A tryptophan sits at the heart of this binding site, amid a hydrophobic helical surface bordered by arginines and glutamates. It belongs to our target, a GST N-terminal domain-containing protein from Bacillales.

Target sequence: MERSFYYPVSWSEAHRYKSVLDEEGLPYEVLSPLDLPVLGEGQVAIVFPSIPLRSYVWVRTLFASDGIGYPDPFAREIWLKK

Starting minibinder, 80 residues: NNYKFDLDQLIKDIEKEMGRLMDAKKGEVLSSAELVDFKIELAKGLKRILDAAGIDINDIPPEVAEKILKALDKFLPQLN

Modelled complex:
């Protein structure tokens, strides 16, 4: 899977996000600090590929924030323009 | 602006529902799990409004999506 942006969440929260994302049929993967060292203790990343802006509207609502560009925080601006 | 729905009314409906849900939780201390559940509730609320307007979330025009994101900026940053 392409990796476009991510949300750091606690690993205890991750199962709730995964359940909802699976229900909506959105593509994602979960990365640990071993794969993404910027993550803090007890965190994982919910990582998304490039998705249409319309799908991002729902994702942004779900996580209540913008995603972080993978691996560069500025990369997210490119895909938000579609 | 030849949508099958009233865009201005759609944005007003979204802002009203997000405001209503946020106000219901105002002053409450939410656990981490409860906060995630509330975020899920907000996302489902958005979907209900789009469904009522006859809009498939997968078919939202880009300019409408941008307006929705701008409207959400009034509420969602308060959760982080």
């Amino acid at each position: 899977m392409e990796r476009s942006f991510y949300y750091p969440v606690s690993w205890s929260e991750a199962h709730r996000y995964k359940s909802v994302l699976d229900e909506e049929g959105l593509p994602y993967e979960v990365l640990s600090p071993l794969d993404l060292p910027v993550l803090g203790e007890g965190q994982v990343a919910i990582v998304f590929p490039s998705i249409p802006l319309r799908s991002y509207v729902w994702v942004r609502t779900l996580f209540a924030s913008d995603g972080i560009g993978y691996p560069d925080p500025f990369a997210r601006e490119i895909w938000l323009k579609k | 602006n030849n949508y099958k729905f009233d865009l201005d009314q759609l944005i007003k409906d979204i802002e009203k529902e997000m405001g209503r849900l946020m106000d219901a939780k105002k002053g409450e201390v939410l656990s981490s799990a409860e906060l995630v559940d509330f975020k899920i509730e907000l996302a489902k609320g958005l979907k209900r409004i789009l469904d009522a307007a006859g809009i498939d979330i997968n078919d939202i025009p880009p300019e409408v999506a941008e307006k929705i994101l701008k409207a959400l900026d009034k509420f969602l940053p308060q959760l982080n």

All structures and binding changes here are computed predictions, not measurements. Target residues are always labelled as such; the rest are the binder's.

At the start, binder helix 2 lays Val36, Ile40 and Ala43 across the site, with Ala43 against target Trp58, while helix 3 contributes Leu69 and Leu76. Each mutant is built on, and compared with, the current lead, initially this design.

We begin with p.Ser32Asn, at a helix 2 serine that hydrogen-bonds to target Glu13. With this substitution, predicted binding is reduced. Asparagine only grazes the glutamate, probably because its longer side chain misplaces the donor.

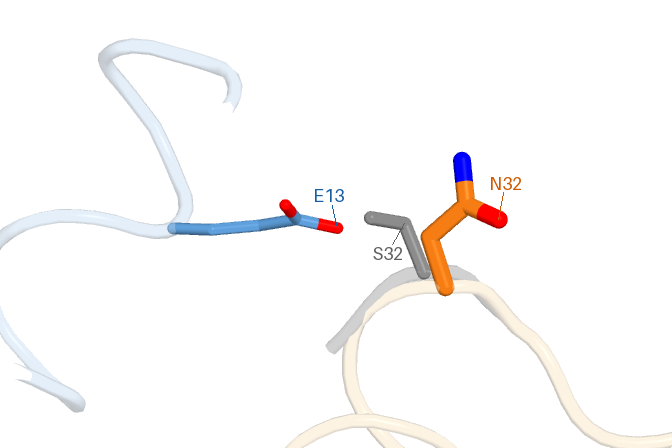
The p.Ser32Asn substitution, with the old side chain in gray, the new one in orange and target Glu13 in blue. Each close-up shows one of several predicted models, with close polar atoms joined by dashes; the text counts only contacts that most of the models share.

Further along helix 2, p.Lys39Ile replaces a lysine resting against target Ala64. This sequence is predicted to bind far more loosely. It cannot be placed on the target with confidence, so there are no new contacts to interpret.

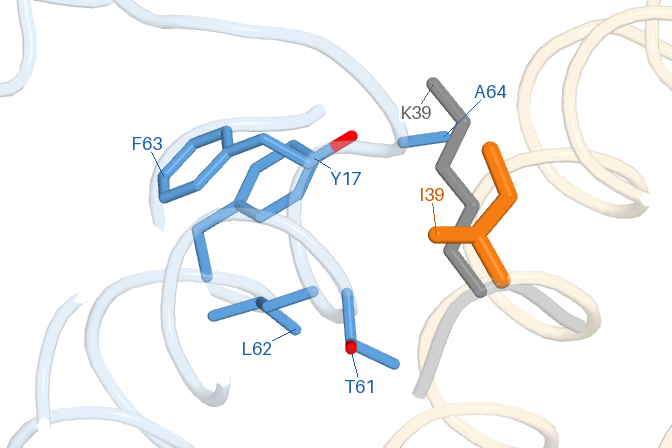
The p.Lys39Ile substitution with target Tyr17, Leu62, Phe63 and Ala64.

In the loop between helices 2 and 3, p.Ile55Val shortens a residue with no persistent target contact. The substitution greatly strengthens the modelled association, and this mutant becomes the current lead. Valine makes no lasting contact either, but Lys47 now meets target Trp58, and Leu76 meets target Arg60. Perhaps the smaller side chain lets both helices settle more favorably.

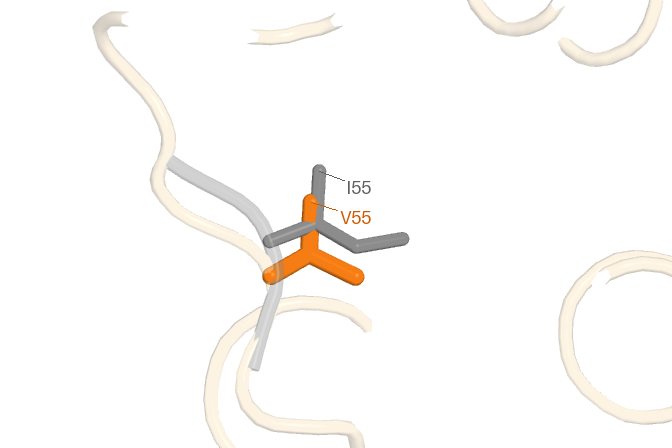
The p.Ile55Val substitution, with no target residue near enough to draw.

Next, p.Leu42Gln alters a helix 2 leucine that just brushes target Thr61. Per the model, it probably lowers affinity. Glutamine is equally peripheral; Leu69 gains a backbone hydrogen bond with target Arg60, while Lys47 leaves target Trp58. A polar group here may disturb the binder's own packing.

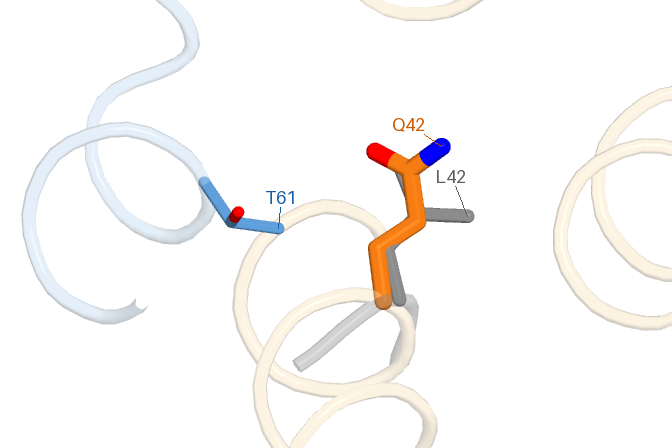
The p.Leu42Gln substitution beside target Thr61.

The loop substitution p.Asn58Met changes a residue that has a backbone hydrogen bond with target Arg54. With it applied, computed binding is reduced. That bond survives, but Leu76 loses target Arg60. The local contacts offer no clear explanation.

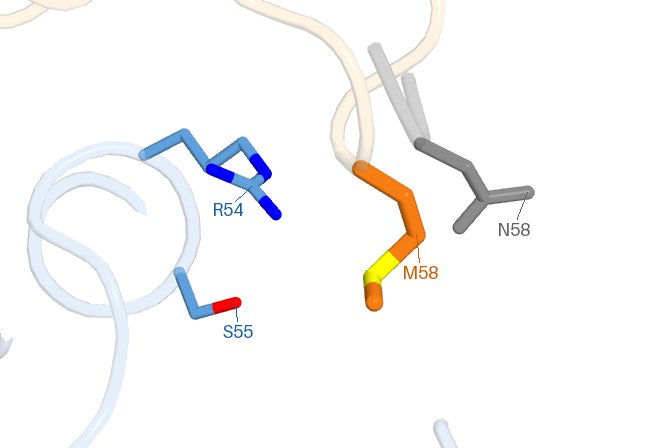
The p.Asn58Met substitution with target Arg54 and Ser55.

In helix 2, p.Ile49Val trims an isoleucine that has no regular contact with the target. The sequence is predicted to bind more tightly and becomes the current lead. Valine also stays off the target, so the benefit may arise from packing within the binder.

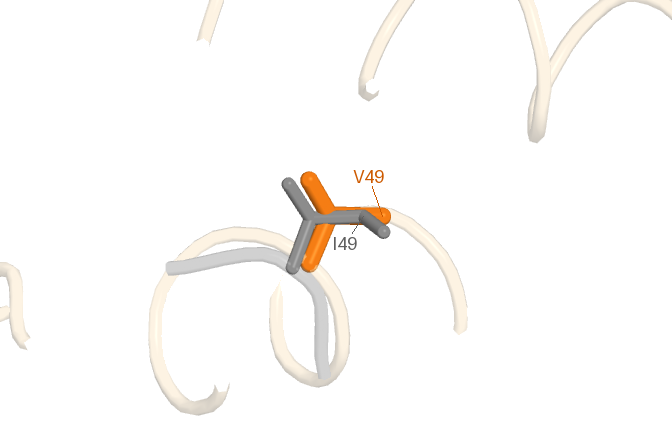
The p.Ile49Val substitution, with no target residue within drawing range.

Now consider p.Ala43Glu/p.Glu66Met/p.Leu72Gln. Ala43 lies against target Thr61; in helix 3, Glu66 meets target Leu53, and Leu72 skims target Val57 and Thr61. Relative to the current lead, the trio weakens the predicted association. Glu43 and Met66 retain the old contacts, and Gln72 hydrogen-bonds to target Thr61, which Leu76 no longer touches. Glu43 also brings negative charge near target Glu24. Repulsion is a plausible cause, although the three effects cannot be separated.

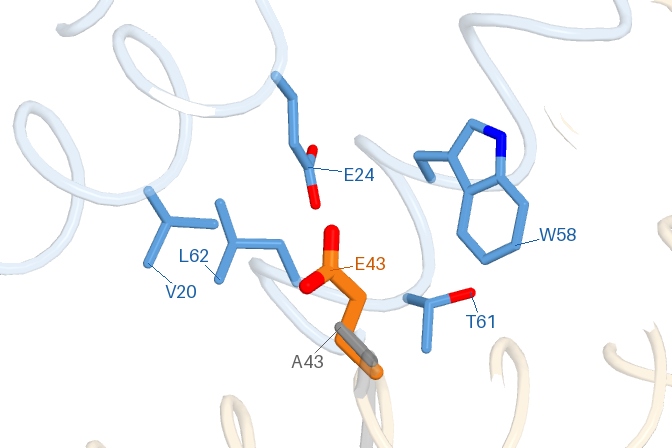
The p.Ala43Glu substitution with target Val20, Glu24, Trp58, Thr61 and Leu62.

Another combination is p.Leu50Phe/p.Asp56Gly/p.Leu69Met. Leu50 in helix 2 touches target Trp58, loop residue Asp56 has no stable target partner, and Leu69 spans target Leu53, Tyr56, Val57 and Arg60. Per the model, the combination probably boosts affinity, and all three substitutions enter the current lead. Phe50 lies against target Arg54, Gly56 grazes it, and Met69 keeps the old partners except target Leu53.

Helix 2 contacts shift too. Lys39 trades target Phe63 and Ala64 for a hydrogen bond to target Tyr17, Ile40 reaches target Leu62, and Ala43 gains a backbone hydrogen bond with target Trp58, while Lys47 loses its salt bridge to target Glu24. An aromatic ring beside arginine is often favorable, but no single substitution can take the credit.

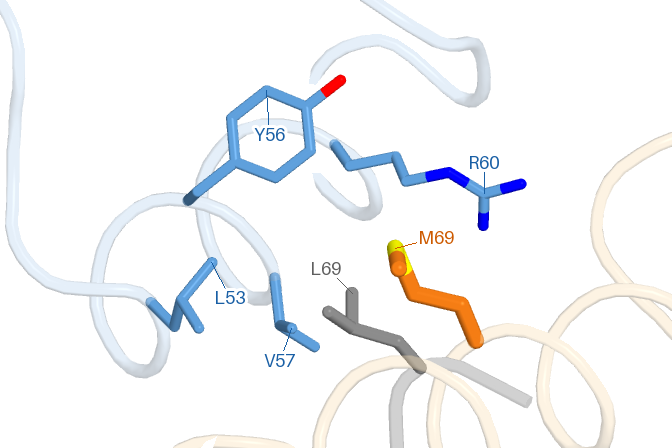
The p.Leu69Met substitution with target Leu53, Tyr56, Val57 and Arg60.

Just before helix 3, p.Pro61Thr replaces a proline in glancing contact with target Leu53. Predicted binding is roughly maintained, and the current lead stands. Threonine is just as marginal, which may explain the tolerance, though Ile60 now reaches target Leu53.

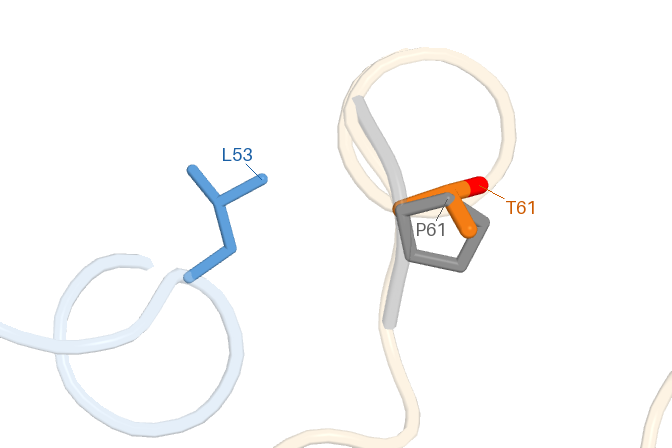
The p.Pro61Thr substitution beside target Leu53.

In helix 2, p.Asp51Trp replaces an aspartate salt-bridged to target Arg54. This sequence is expected to bind more loosely. Tryptophan finds no lasting partner, and Ile57 leaves target Pro52. New contacts elsewhere, including a salt bridge from Lys47 to target Glu24, apparently cannot repay the lost charge pair.

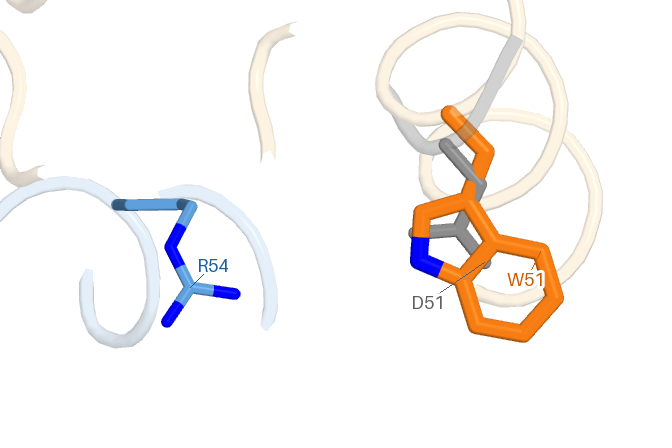
The p.Asp51Trp substitution beside target Arg54.

Next, p.Ala43Ser adds a hydroxyl to the alanine nestled against target Trp58 and Leu62. Relative to the current lead, it weakens the modelled association. Serine keeps target Leu62 but loses both the packing and the backbone hydrogen bond with target Trp58, and Lys39 releases target Tyr17. Together with the Glu43 mutant, this suggests a spot suited to a small, nonpolar side chain.

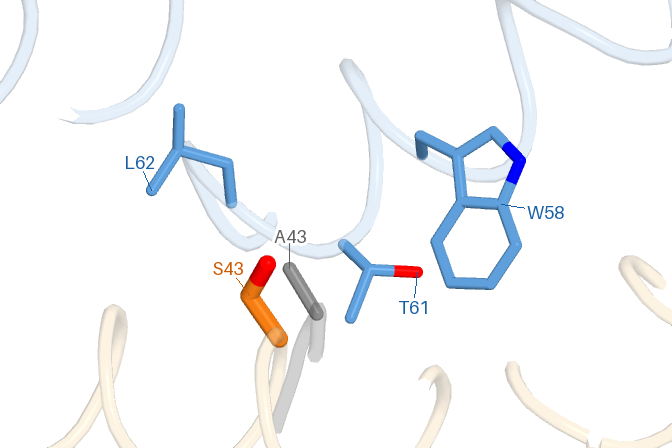
The p.Ala43Ser substitution with target Trp58, Thr61 and Leu62.

With p.Ser32Lys we revisit a serine that by now only brushes target Glu13. Per the model, affinity probably changes little, and the substitution is not kept. Lysine hardly reaches the glutamate and forms no salt bridge. The contrast with asparagine may arise because there is no longer a hydrogen bond to lose.

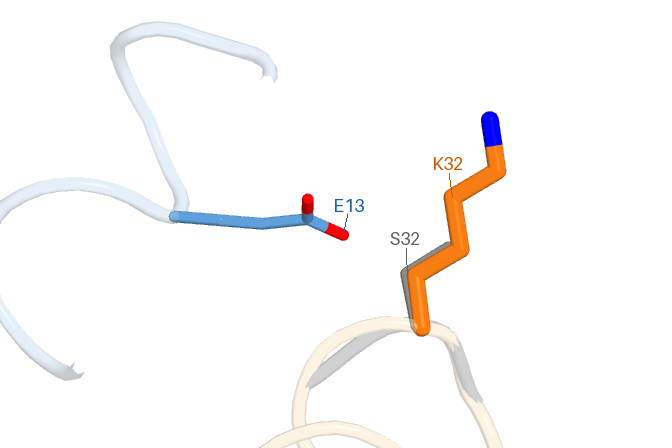
The p.Ser32Lys substitution beside target Glu13.

In the loop, p.Ile57Ser replaces an isoleucine leaning on target Pro52. Computed binding is about maintained, leaving the current lead in place. Serine grazes target Arg54, whose bonds with Asp51 and Val55 are lost. New hydrogen bonds may compensate: a backbone bond between Gly56 and target Arg54, and one from Asp59 to the backbone of target Leu53.

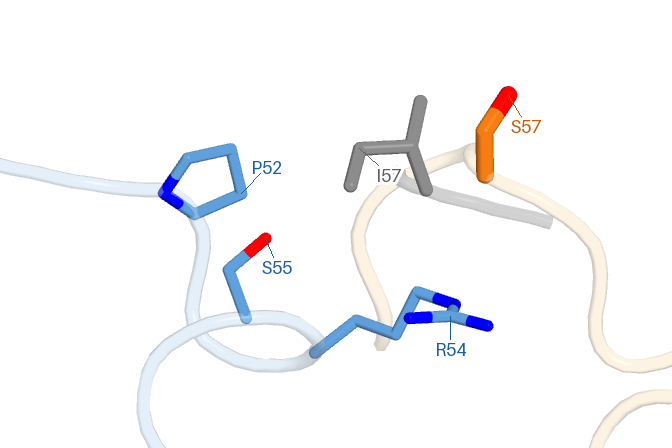
The p.Ile57Ser substitution with target Pro52, Arg54 and Ser55.

At the same position, p.Ile57Asp swaps that neighbor of target Pro52 for an acid. The sequence is predicted to bind about as tightly and is not carried forward. Asp57 forms a salt bridge with target Arg54, and Val55 settles against that arginine. Exchanging a hydrophobic contact for a charge pair seems an even trade here.

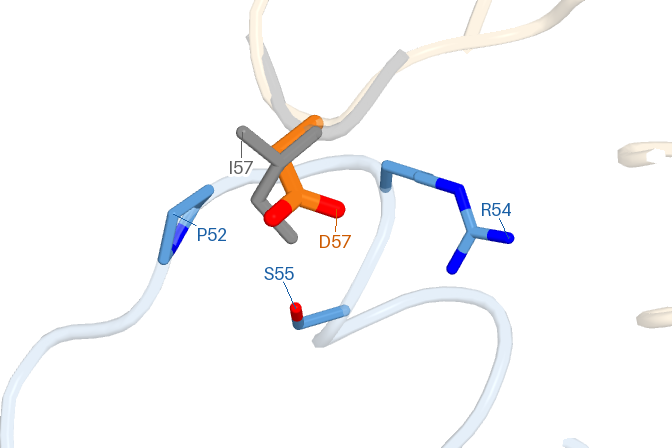
The p.Ile57Asp substitution with target Pro52, Arg54 and Ser55.

Now take p.Lys44Arg/p.Val55Ala/p.Leu72Phe. Lys44 in helix 2 pairs with target Glu23, Val55 has a backbone hydrogen bond with target Arg54, and Leu72 skims target Val57 and Thr61. The trio greatly weakens the predicted association. Arg44 keeps the salt bridge, Ala55 loses steady contact, and Phe72 presses on target Thr61. Leu76 leaves that threonine, and Asn80 loses its hydrogen bond to the backbone of target Ala64. An underpacked loop or crowding along helix 3 could be responsible, but neither is isolated.

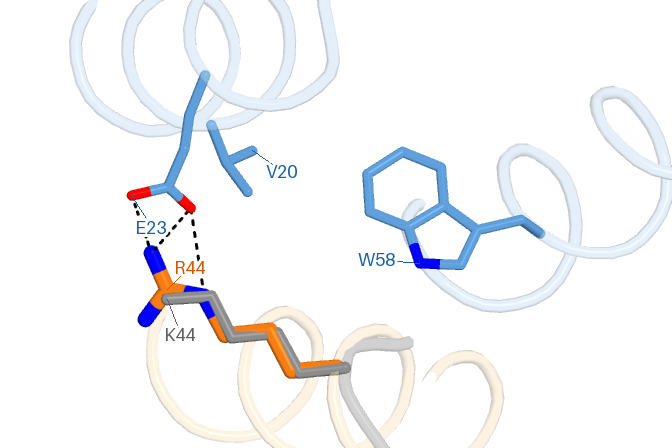
The p.Lys44Arg substitution with target Val20, Glu23 and Trp58.

In p.Lys39His, the outgoing lysine hydrogen-bonds to target Tyr17. Per the model, the substitution probably lowers affinity. Histidine keeps that bond and touches target Ala64, yet Phe50 and Asp51 both lose target Arg54. Since isoleucine also fares poorly, lysine's reach, flexibility or charge may matter beyond the hydrogen bond.

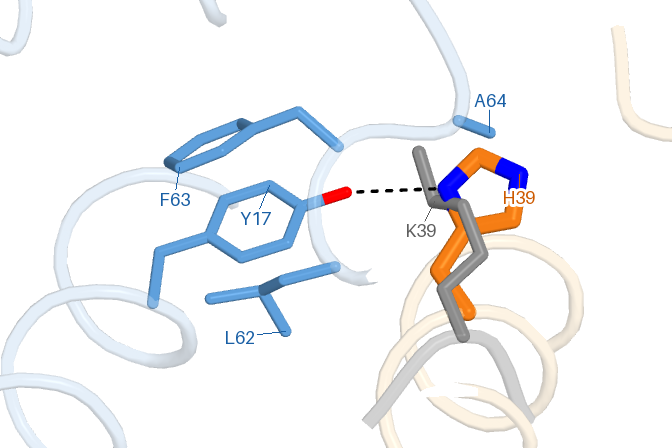
The p.Lys39His substitution with target Tyr17, Leu62, Phe63 and Ala64.

The best design overall carries p.Ile49Val/p.Leu50Phe/p.Ile55Val/p.Asp56Gly/p.Leu69Met. Its interface is confidently modelled, and its predicted binding is far better than that of the start.

Final sequence: NNYKFDLDQLIKDIEKEMGRLMDAKKGEVLSSAELVDFKIELAKGLKRVFDAAGVGINDIPPEVAEKIMKALDKFLPQLN

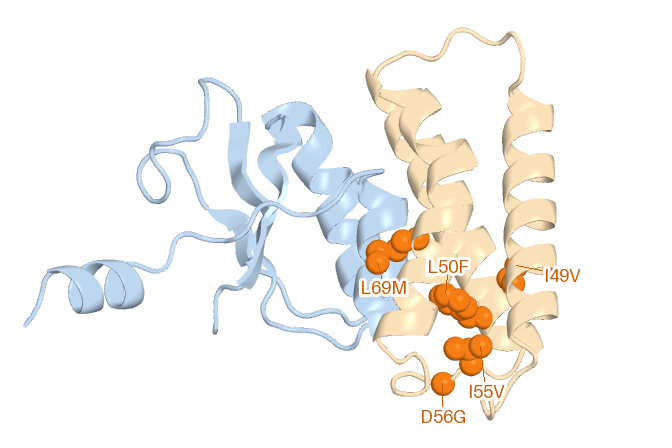
The final complex, with the target in pale blue, the binder in pale orange and side chains that differ from the start as orange spheres.

What does this target want from a binder? The predictions favor a nonpolar center. In helix 2, Val36 and Ile40 cover target Tyr17 and Val20, and a small Ala43 fits against target Trp58 and Leu62. In helix 3, Met69 lies over target Tyr56, Val57 and Arg60, and Leu76 over target Thr61 and Ala64.

Around that center they favor complementary polar groups: Asp37, Asp51 and Asp73 facing target Arg16, Arg54 and Arg60, respectively, Lys44 facing target Glu23, and Lys39 reaching target Tyr17. Valine is preferred to isoleucine at binder positions 49 and 55, apparently for indirect reasons, while Phe50, Gly56 and Met69 are supported only as a set. Binder positions 57 and 61 tolerate the polar replacements tried.

The predictions argue against replacing Lys39, trading Asp51 for a bulky aromatic, or adding polarity at binder positions 42 and 43. They also caution against trusting a new hydrogen bond or salt bridge without checking what the rest of the interface gives up.